# Reading an antibody interface on Suppressor of forked, one substitution at a time

Our target is a segment of Suppressor of forked domain-containing protein, a eukaryotic protein whose family works in messenger RNA 3′-end processing. The binder is an antibody Fv, a heavy-chain and a light-chain variable domain.

Target sequence: MFEGMLREYPKRTDLWSIYIDQEIRLGDEDVIRALFERAISLSLPPKKMKFLFKKYLEYEKSVGDEERIESVKRKAMEYVESTLT

Starting binder: VH: EVQLVESGGDLVKPGGSLKLSCAASRFTLSAIDMSWVRQTPDKRLEWVATIYPFGSGTYYPDSVKGRFTISRDNAKNTLYLQMSSLRSEDTAMYYCARIRRNAMDYWGQGTSVTVSS VL: DVVMTQTPLSLPVSLGDQASISCRSSQSLLYNGRNYLLHWYLQKPGQSPKVLMYKASNRFSGVSDRFSGSGSGTDFTLKISRVEAEDLGVYFCSQRLSDSITFGAGTKLELK

Folding the sequences together gives this model.
């Protein structure tokens, strides 16, 4: 189960990505968004975070609305700002 | 609001090839499951291809595997179905469909493919 | 492949009748103990299919509350509380338990 693997290996963005892809197939959008929010909350190194934010943004462009798209963009900007210090 | 518009259907001889297109508007197709479904002359629905987002795969039933290829072009927001080695059994109306919440929540109006001598 | 069997194949009704359409699958459609991955579509004459229900009992936005879905395991039912002229057409059930998708043969709802 992915939850166990991510508890032990939370920095593995390939595991996060596979888990998210499987949840997208079920289409429970609240679960999918919660999974994205958990992944980005880890404040991983910039390369891994860029990957996750890009994936999240593409998801909301496909399923969400303008407000959700802007929320993801805002969170990405906040992350970038936090790394400039 | 969401729109899917299929094109490229034609009359083709057995053994021929066709490439169908599905232009998506009012959503980005890159992060959502997309499928092709055909309706045969007897009005039955048959799934023929699915593409999963983020490079996580393409899937086909045995009836078309090896002959049909689903693909997408993110820059054009367009889904494709490349069909080769066409048979009379492939005669159908071809729909593209978006999958959301596990179901096909939007279907295009279809493009007609006829395979006959 | 999961075989989907619909009954009846033809359902003659009068406007205002209650209608009930059955869909049976060759294996359980339960996923993760929570979701039945069974969906319903309506194809009106001259039109492409349009979604009605997802995951057995959930209506898509814009679908009249006259439609209700129920069932579990392998047996599923779509009910229409009062048939209107706009409801006429062919109803398909579909499963998407895994990568393969299969449809029932359809139930034609038509006037007597």
């Amino acid at each position: 189960m992915f939850e166990g693997m991510l508890r032990e290996y939370p920095k593995r963005t390939d595991l996060w990505s596979i888990y998210i892809d499987q949840e997208i197939r079920l289409g429970d959008e609240d679960v999918i968004r919660a999974l994205f929010e958990r992944a980005i909350s880890l404040s991983l190194p910039p390369k891994k975070m860029k990957f996750l934010f890009k994936k999240y943004l593409e998801y909301e462009k496909s399923v969400g609305d303008e407000e959700r798209i802007e929320s993801v963009k805002r969170k990405a900007m906040e992350y970038v700002e936090s790394t400039l210090t | 609001e969401v729109q899917l518009v299929e094109s490229g259907g034609d009359l083709v001889k057995p053994g021929g090839s066709l490439k169908l297109s599905c232009a998506a508007s009012r959503f980005t197709l890159s992060a959502i499951d997309m499928s092709w479904v055909r309706q045969t002359p007897d009005k039955r629905l048959e799934w023929v291809a699915t593409i999963y987002p983020f490079g996580s795969g393409t899937y086909y039933p045995d009836s078309v595997k090896g002959r049909f290829t689903i693909s997408r072009d993110n820059a054009k927001n367009t889904l494709y179905l490349q069909m080769s080695s066409l048979r009379s059994e492939d005669t159908a109306m071809y729909y593209c469909a978006r999958i959301r919440r596990n179901a096909m929540d939007y279907w295009g109006q279809g493009t007609s493919v006829t395979v006959s001598s | 492949d999961v075989v989907m069997t619909q009954t009846p194949l033809s359902l003659p009704v009068s406007l205002g009748d209650q209608a009930s359409i059955s869909c049976r699958s060759s294996q359980s459609l339960l996923y993760n103990g929570r979701n039945y991955l069974l969906h319903w579509y309506l194809q009106k004459p001259g039109q492409s299919p349009k979604v009605l229900m997802y995951k057995a009992s959930n209506r898509f936005s814009g679908v009249s509350d006259r439609f209700s879905g129920s069932g579990s395991g392998t047996d599923f039912t779509l009910k229409i509380s009062r048939v209107e002229a706009e409801d006429l057409g062919v109803y398909f059930c579909s499963q998407r338990l895994s990568d393969s998708i299969t449809f029932g043969a359809g139930t034609k709802l038509e006037l007597k």

Everything here is computed: a model predicts each interface and ranks the variants from it, and nothing has been measured at the bench. Numbering runs sequentially along each chain.

## The site

The antibody sits on helices joined by a short loop, G27 and D28 of the target. The surface is strongly charged: target R25, K55 and K61 are basic, while D21, E29 and E58 are acidic. Between them lie greasier spots at target I24, L26 and V63.

In the starting model, heavy-chain R100 and R101 both form salt bridges with target E29. Heavy-chain F54 packs against target K55 and E58, Y52 against target R25, and I32 against target V63. The light chain covers target R25 and L26, using Y31, K55, R96 and D99.

Each variant is compared with the parent, the best design so far. A variant that ranks ahead becomes the new parent; otherwise the parent stays.

## Heavy-chain N102R

N102 sits in CDR-H3, where its side chain hydrogen-bonds to the backbone of target R25. The substitution swaps a small, neutral side chain for a long, positive one. What happens beside a target arginine?

The variant underperforms the parent in silico by a wide margin. The model no longer places residue 102 with confidence. A likely reason is that the bulkier arginine brings positive charge towards target R25, which is positive too.

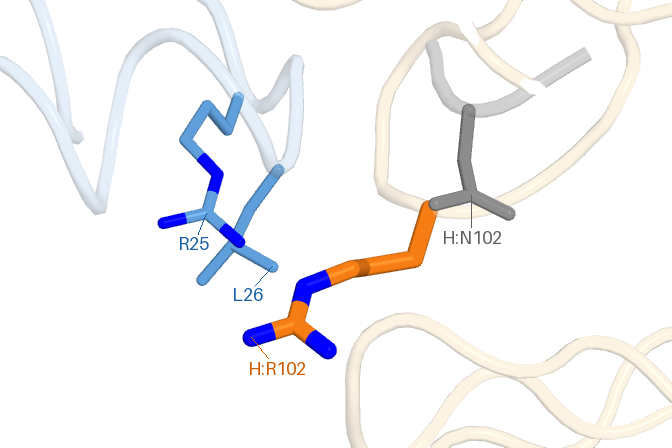
Close-up of heavy-chain N102R, with the old side chain in gray, the new one in orange and target residues R25 and L26 in blue. Dashes in these pictures mark polar contacts in a single prediction; the text follows the consensus of the predictions, so the two can differ.

## Heavy-chain Y59A / light-chain R96Y

Heavy-chain Y59, in CDR-H2, only grazes target R25. Light-chain R96, in CDR-L3, hydrogen-bonds through its side chain to the backbone of the same target residue. Both change together here.

In silico, this variant and the parent come out about level, so the parent stays. A59 has no steady contact, and Y96 keeps only a light touch on target R25. Elsewhere, heavy-chain A31 now packs on target Y59 and P53 on target I24, while I32 loses target V63. Perhaps these small gains and losses cancel.

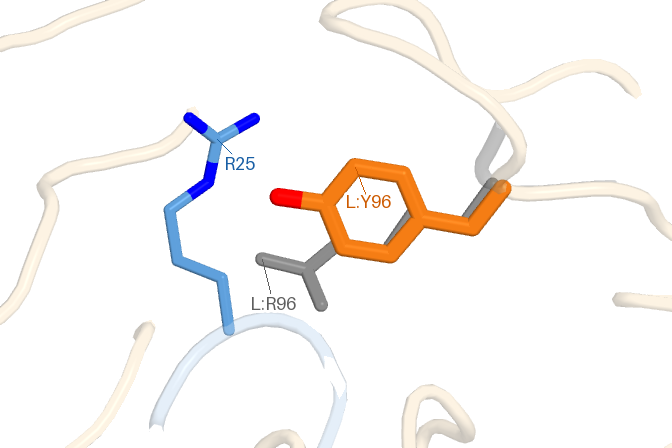
Close-up of light-chain R96Y, with target residue R25 drawn.

## Heavy-chain F54Y / N102G

F54, in CDR-H2, lays its ring against target K55 and E58. F54Y keeps the ring and adds a hydroxyl. N102G, meanwhile, removes the side chain that bonds to the backbone of target R25.

The predicted loss is large. Neither new residue settles into a trustworthy position in the model. Glycine has no side chain to replace the asparagine's hydrogen bond, which may contribute, but the pair cannot tell us how the blame divides.

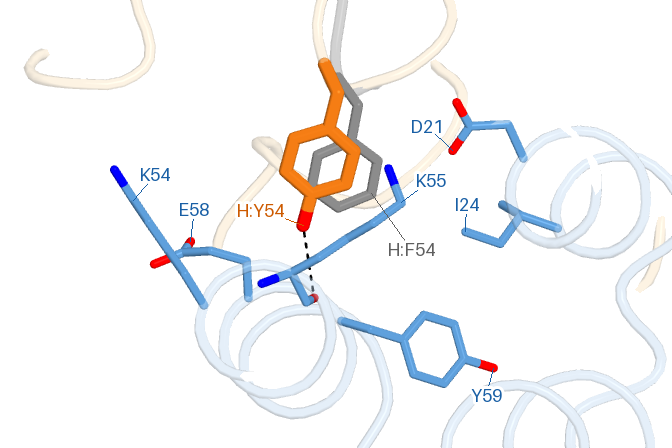
Close-up of heavy-chain F54Y, with target residues D21, I24, K54, K55, E58 and Y59 drawn.

## Heavy-chain G57S

G57 is also in CDR-H2, but it makes no steady contact with the target. Serine adds only a small polar group. Does a residue that touches nothing matter?

This variant underperforms the parent in silico, plainly though not drastically. S57 touches nothing either; the change shows up nearby, where heavy-chain F54 no longer packs on target E58. The contacts alone don't explain why a serine here would do that.

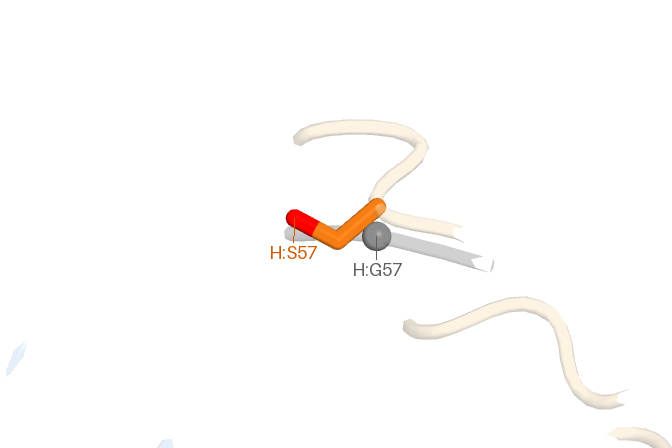
Close-up of heavy-chain G57S, where no target residue is close enough to be drawn.

## Heavy-chain S56H

One position earlier, S56 brushes target D21 and R25. Histidine is larger and can hydrogen-bond, so it has more to offer an acidic neighbor.

The model predicts a loss, again a plain one. Yet H56 does hydrogen-bond to target D21 and pack on it, and heavy-chain Y52 gains a hydrogen bond to target R25. Against that, F54 loses its packing on target E58. The extra bulk may disturb the neighboring fit, a reminder that more contacts need not mean a better rank.

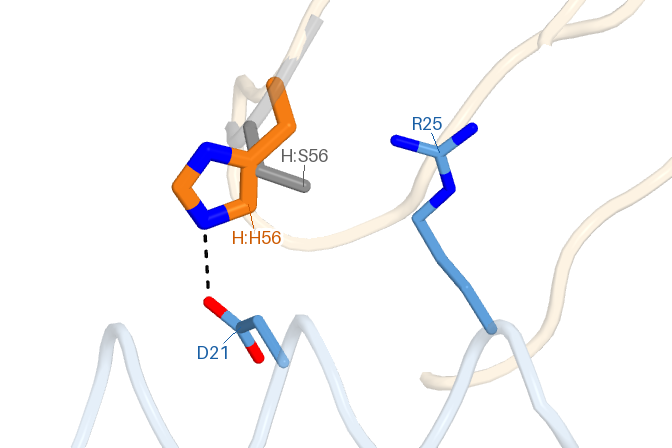
Close-up of heavy-chain S56H, with target residues D21 and R25 drawn.

## Heavy-chain I32S

I32, in CDR-H1, packs on target V63, one greasy side chain against another. Serine is smaller and polar.

Here the variant falls far behind the parent in silico, and the model cannot settle on a position for S32. The likely reason is simple: serine offers too little hydrophobic surface to stand in for isoleucine.

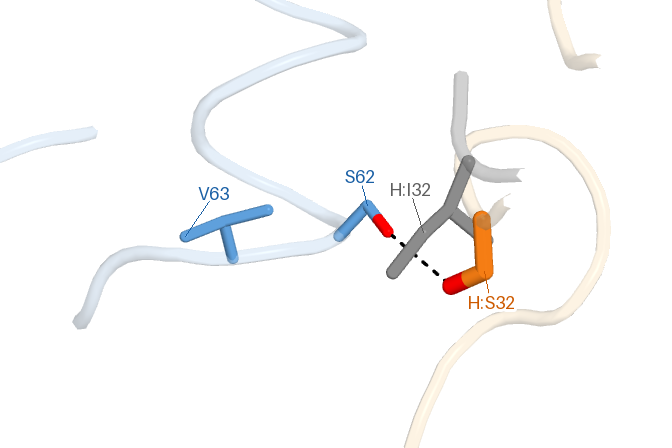
Close-up of heavy-chain I32S, with target residues S62 and V63 drawn.

## Heavy-chain G57S / N102G

Two substitutions we have already met now come together. G57 has no steady target contact; N102 bonds through its side chain to the backbone of target R25.

The pair underperforms the parent in silico by a clear margin. G102 merely skims target L26 and G27, and S57 still reaches nothing, though heavy-chain I32 picks up packing on target S62. Losing the asparagine side chain may hurt, but G57S alone already ranks below this same parent, so N102G cannot be charged with the result.

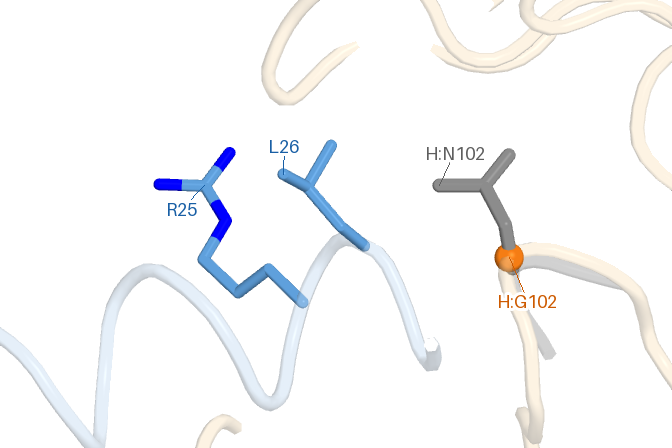
Close-up of heavy-chain N102G, with target residues R25 and L26 drawn.

## Light-chain L37F

L37, in CDR-L1, lies close to target L26 without packing firmly. Phenylalanine keeps the hydrophobic character and adds an aromatic ring.

There is no real separation in silico: variant and parent rank about the same. F37 does pack on target L26, heavy-chain I32 gains target S62, and R100 adds packing on target E29. But heavy-chain N102 loses its bond to the backbone of target R25. The larger ring probably explains the new L26 contact, and the loss elsewhere may offset it.

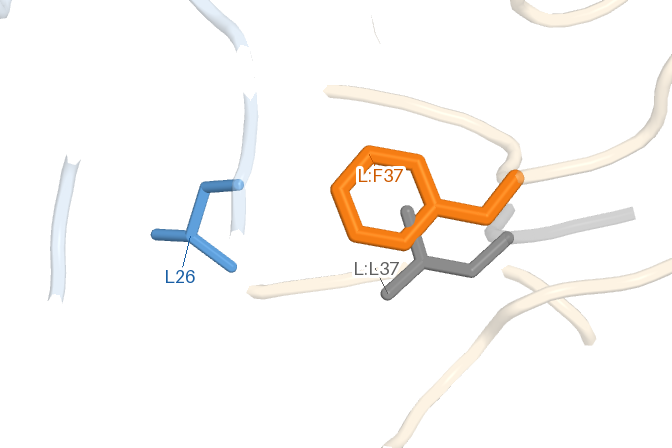
Close-up of light-chain L37F, with target residue L26 drawn.

## Heavy-chain F54D / R100S

This variant replaces the F54 ring, which packs on target K55 and E58, with a short acid. It also replaces R100, whose side chain forms a salt bridge with target E29 and hydrogen-bonds to the backbone of target V63.

The predicted loss is large, and neither replacement gets a reliable placement. Uncharged serine cannot form a salt bridge with target E29, which is one plausible cause. With both residues changed, the separate costs stay unknown.

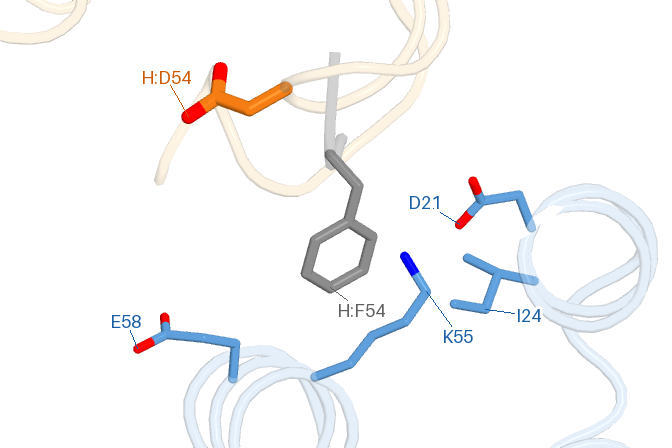
Close-up of heavy-chain F54D, with target residues D21, I24, K55 and E58 drawn.

## Heavy-chain A31L / D33Y

Both positions are in CDR-H1. A31 packs on target E58, and its backbone hydrogen-bonds to target S62. D33 only grazes target I24 and R25. Both substitutions bring in larger side chains.

In silico, the variant trails the parent by a long way, with no dependable position for L31 or Y33. Crowding is a reasonable inference, since both residues grow, but nothing here separates one from the other.

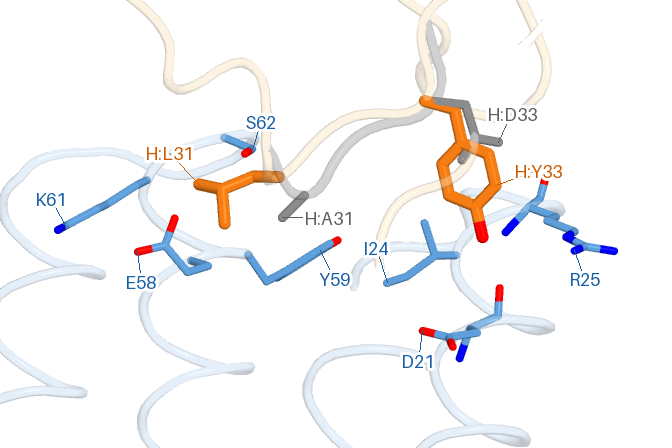
Heavy-chain A31L / D33Y laid onto the parent's pose, with target residues D21, I24, R25, E58, Y59, K61 and S62 drawn.

## Heavy-chain S56D / light-chain K55Y

Heavy-chain S56 lightly touches target D21 and R25. Light-chain K55, in CDR-L2, hydrogen-bonds through its side chain to the backbone of target L26. One substitution adds a negative charge; the other removes a positive one.

This variant, too, falls well short of the parent in silico, and both new side chains are left without a confident placement. An aspartate near target D21 puts like charges together, which may count against it. Still, K55Y comes along, so the result belongs to the pair.

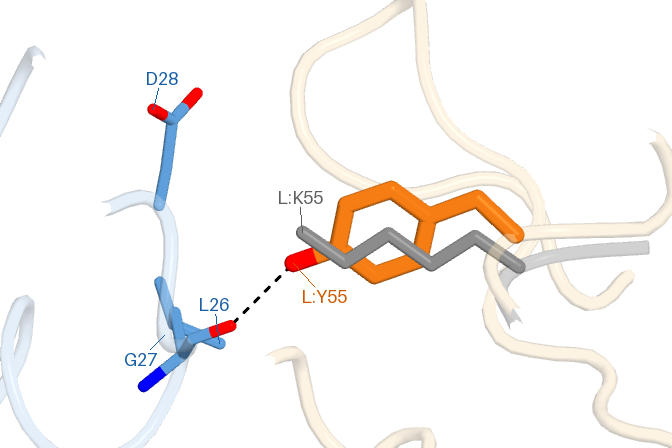
Close-up of light-chain K55Y, with target residues L26, G27 and D28 drawn.

## Heavy-chain L29S / light-chain K55Y

Light-chain K55Y returns with a different partner. Heavy-chain L29, in CDR-H1, has only a glancing contact with target S62, while light-chain K55 bonds to the backbone of target L26.

The model again predicts a loss, plain rather than large. Neither S29 nor Y55 is placed with confidence. Tyrosine may fail to replace the lysine's hydrogen bond, but K55Y has not been seen alone, so its own cost remains open.

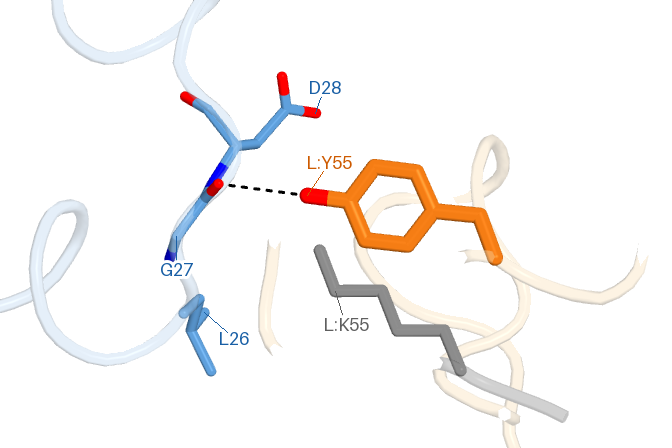
Close-up of light-chain K55Y, with target residues L26, G27 and D28 drawn.

## Heavy-chain R101T

R101, in CDR-H3, is one of two heavy-chain arginines in salt bridges with target E29. Threonine is short and uncharged, so that bridge must go. Can the interface afford it?

The variant outperforms the parent in silico and becomes the new parent. T101 only skims target L26 and G27. Heavy-chain A31 gains packing on target Y59, and F54 moves onto target S17 and I20, giving up target E58; S30 also loses its hydrogen bond to target E58. The contacts don't fully explain the gain, though R100 still pairs with target E29, which may make the second arginine less necessary.

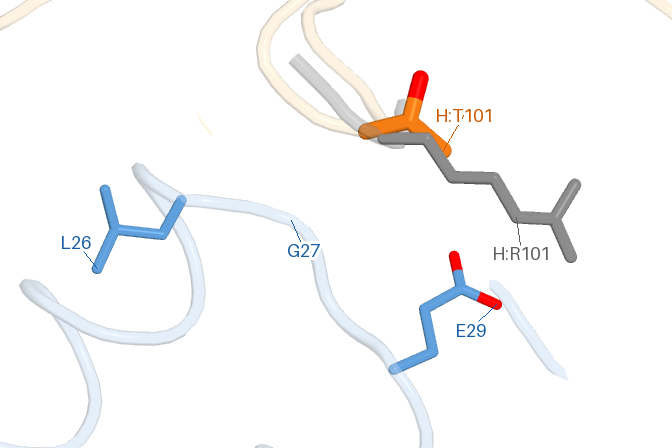
Close-up of heavy-chain R101T, with target residues L26, G27 and E29 drawn.

## Light-chain R96N

The parent now carries heavy-chain T101. In it, light-chain R96 packs on target R25 as well as hydrogen-bonding to its backbone. Asparagine is polar but much shorter.

It underperforms this parent in silico, and heavily. The model has no confident place for N96. Asparagine is probably too small to cover what arginine covers; the larger tyrosine, tried earlier alongside Y59A, roughly held level.

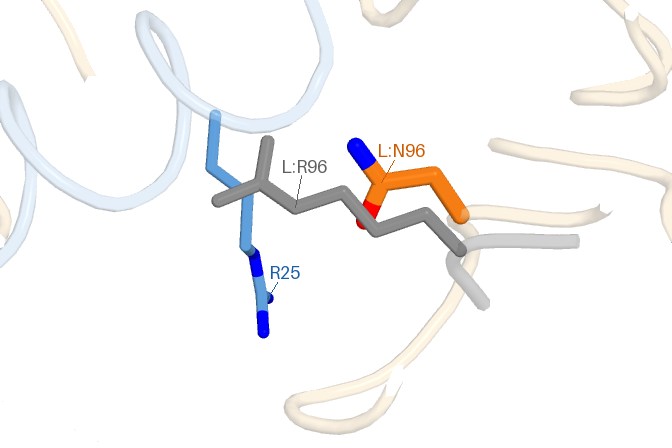
Close-up of light-chain R96N, with target residue R25 drawn.

## Heavy-chain N102F / light-chain R96G

Two side chains that meet target R25 change at once. Heavy-chain N102 bonds to its backbone, and light-chain R96 both bonds there and packs on the residue. One becomes a bulky ring; the other disappears.

The predicted loss is large, and neither new residue is confidently posed. Phenylalanine cannot make the side-chain hydrogen bond that asparagine makes, and glycine has no side chain at all. Either could be responsible.

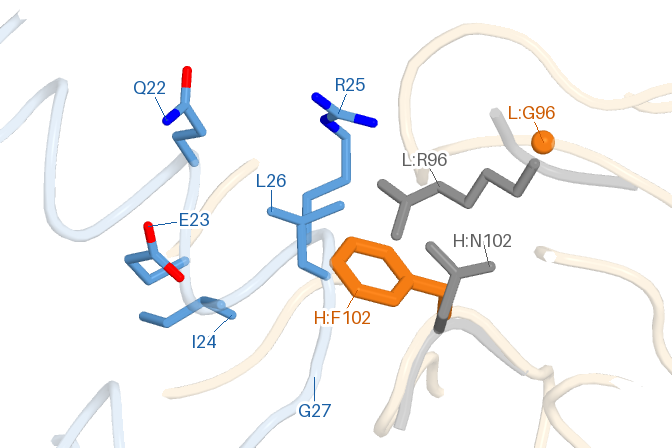
Heavy-chain N102F / light-chain R96G laid onto the parent's pose, with target residues Q22, E23, I24, R25, L26 and G27 drawn.

## Heavy-chain Y52R / T101R

Y52, in CDR-H2, packs on target R25. T101 barely meets target L26 and G27, and T101R restores the arginine of the starting design.

This variant outperforms the parent in silico and takes its place. R52 still packs on target R25 and now hydrogen-bonds to the backbone of target D21, while R101 regains its salt bridge with target E29. F54 returns to target E58, leaving S17 and I20 and losing its backbone bond to target D21. S30 regains its bond to target E58, and I32 packs on target S62. Arginine's length and positive charge plausibly suit position 52, close to acidic D21.

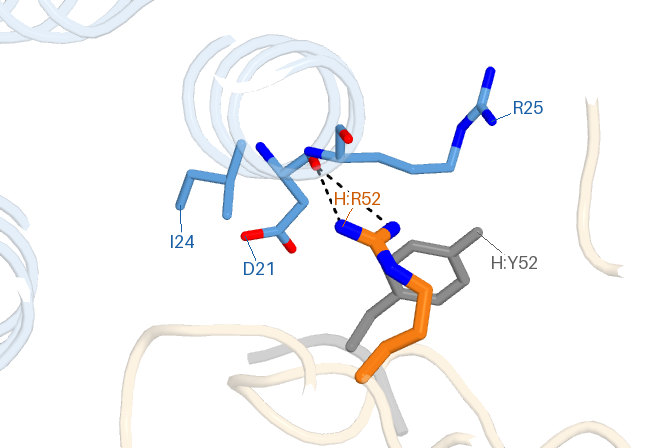
Close-up of heavy-chain Y52R, with target residues D21, I24 and R25 drawn.

## Where the design ends up

That variant is the overall best. Because residue 101 is arginine again, it differs from the starting design by Y52R alone, and it is predicted to rank far better. That comparison credits the gain to Y52R. The model is moderately confident in the interface.

Final binder: VH: EVQLVESGGDLVKPGGSLKLSCAASRFTLSAIDMSWVRQTPDKRLEWVATIRPFGSGTYYPDSVKGRFTISRDNAKNTLYLQMSSLRSEDTAMYYCARIRRNAMDYWGQGTSVTVSS VL: DVVMTQTPLSLPVSLGDQASISCRSSQSLLYNGRNYLLHWYLQKPGQSPKVLMYKASNRFSGVSDRFSGSGSGTDFTLKISRVEAEDLGVYFCSQRLSDSITFGAGTKLELK

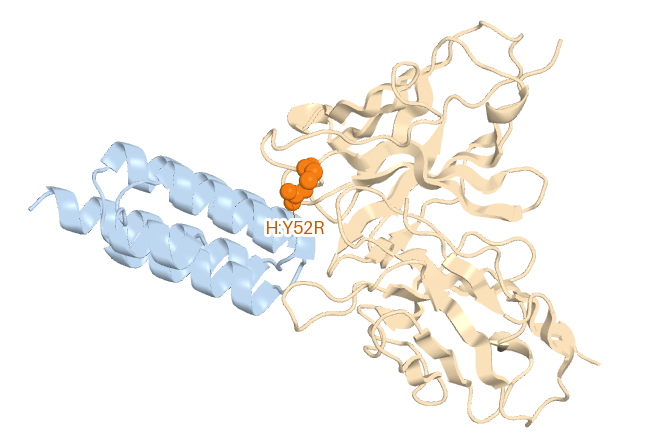
The whole final complex, with the target in pale blue, the binder in pale orange and the side chains that differ from the start as orange spheres.

## What this target wants from a binder

The predictions favor a long, positive side chain at heavy-chain 52, where arginine reaches target D21 and R25. Position matters as much as chemistry: at heavy-chain 102, also beside target R25, arginine costs a great deal. Asparagine is the best residue seen at 102, although glycine and phenylalanine appear only in pairs, and L37F loses the asparagine's bond without falling behind.

For acidic target E29, arginine at heavy-chain 100 looks sensible, though its loss is tested only together with F54D. Arginine at 101 is less clear: threonine beats it when residue 52 is tyrosine, and threonine with R52 remains untested.

Heavy-chain 32 wants a hydrophobic side chain against target V63 and S62. Phenylalanine at 54 is worth keeping over target K55 and E58, with the caution that its replacements come only in pairs. Light-chain 96 favors arginine; asparagine is too little, while tyrosine may be tolerated. Lysine at light-chain 55 looks worth keeping, since both pairs that remove it lose ground.

What to avoid? The predictions advise against a histidine at heavy-chain 56 or a serine at 57, even where the new residue gains a contact or touches nothing. They also give no support to enlarging heavy-chain 31 and 33 together.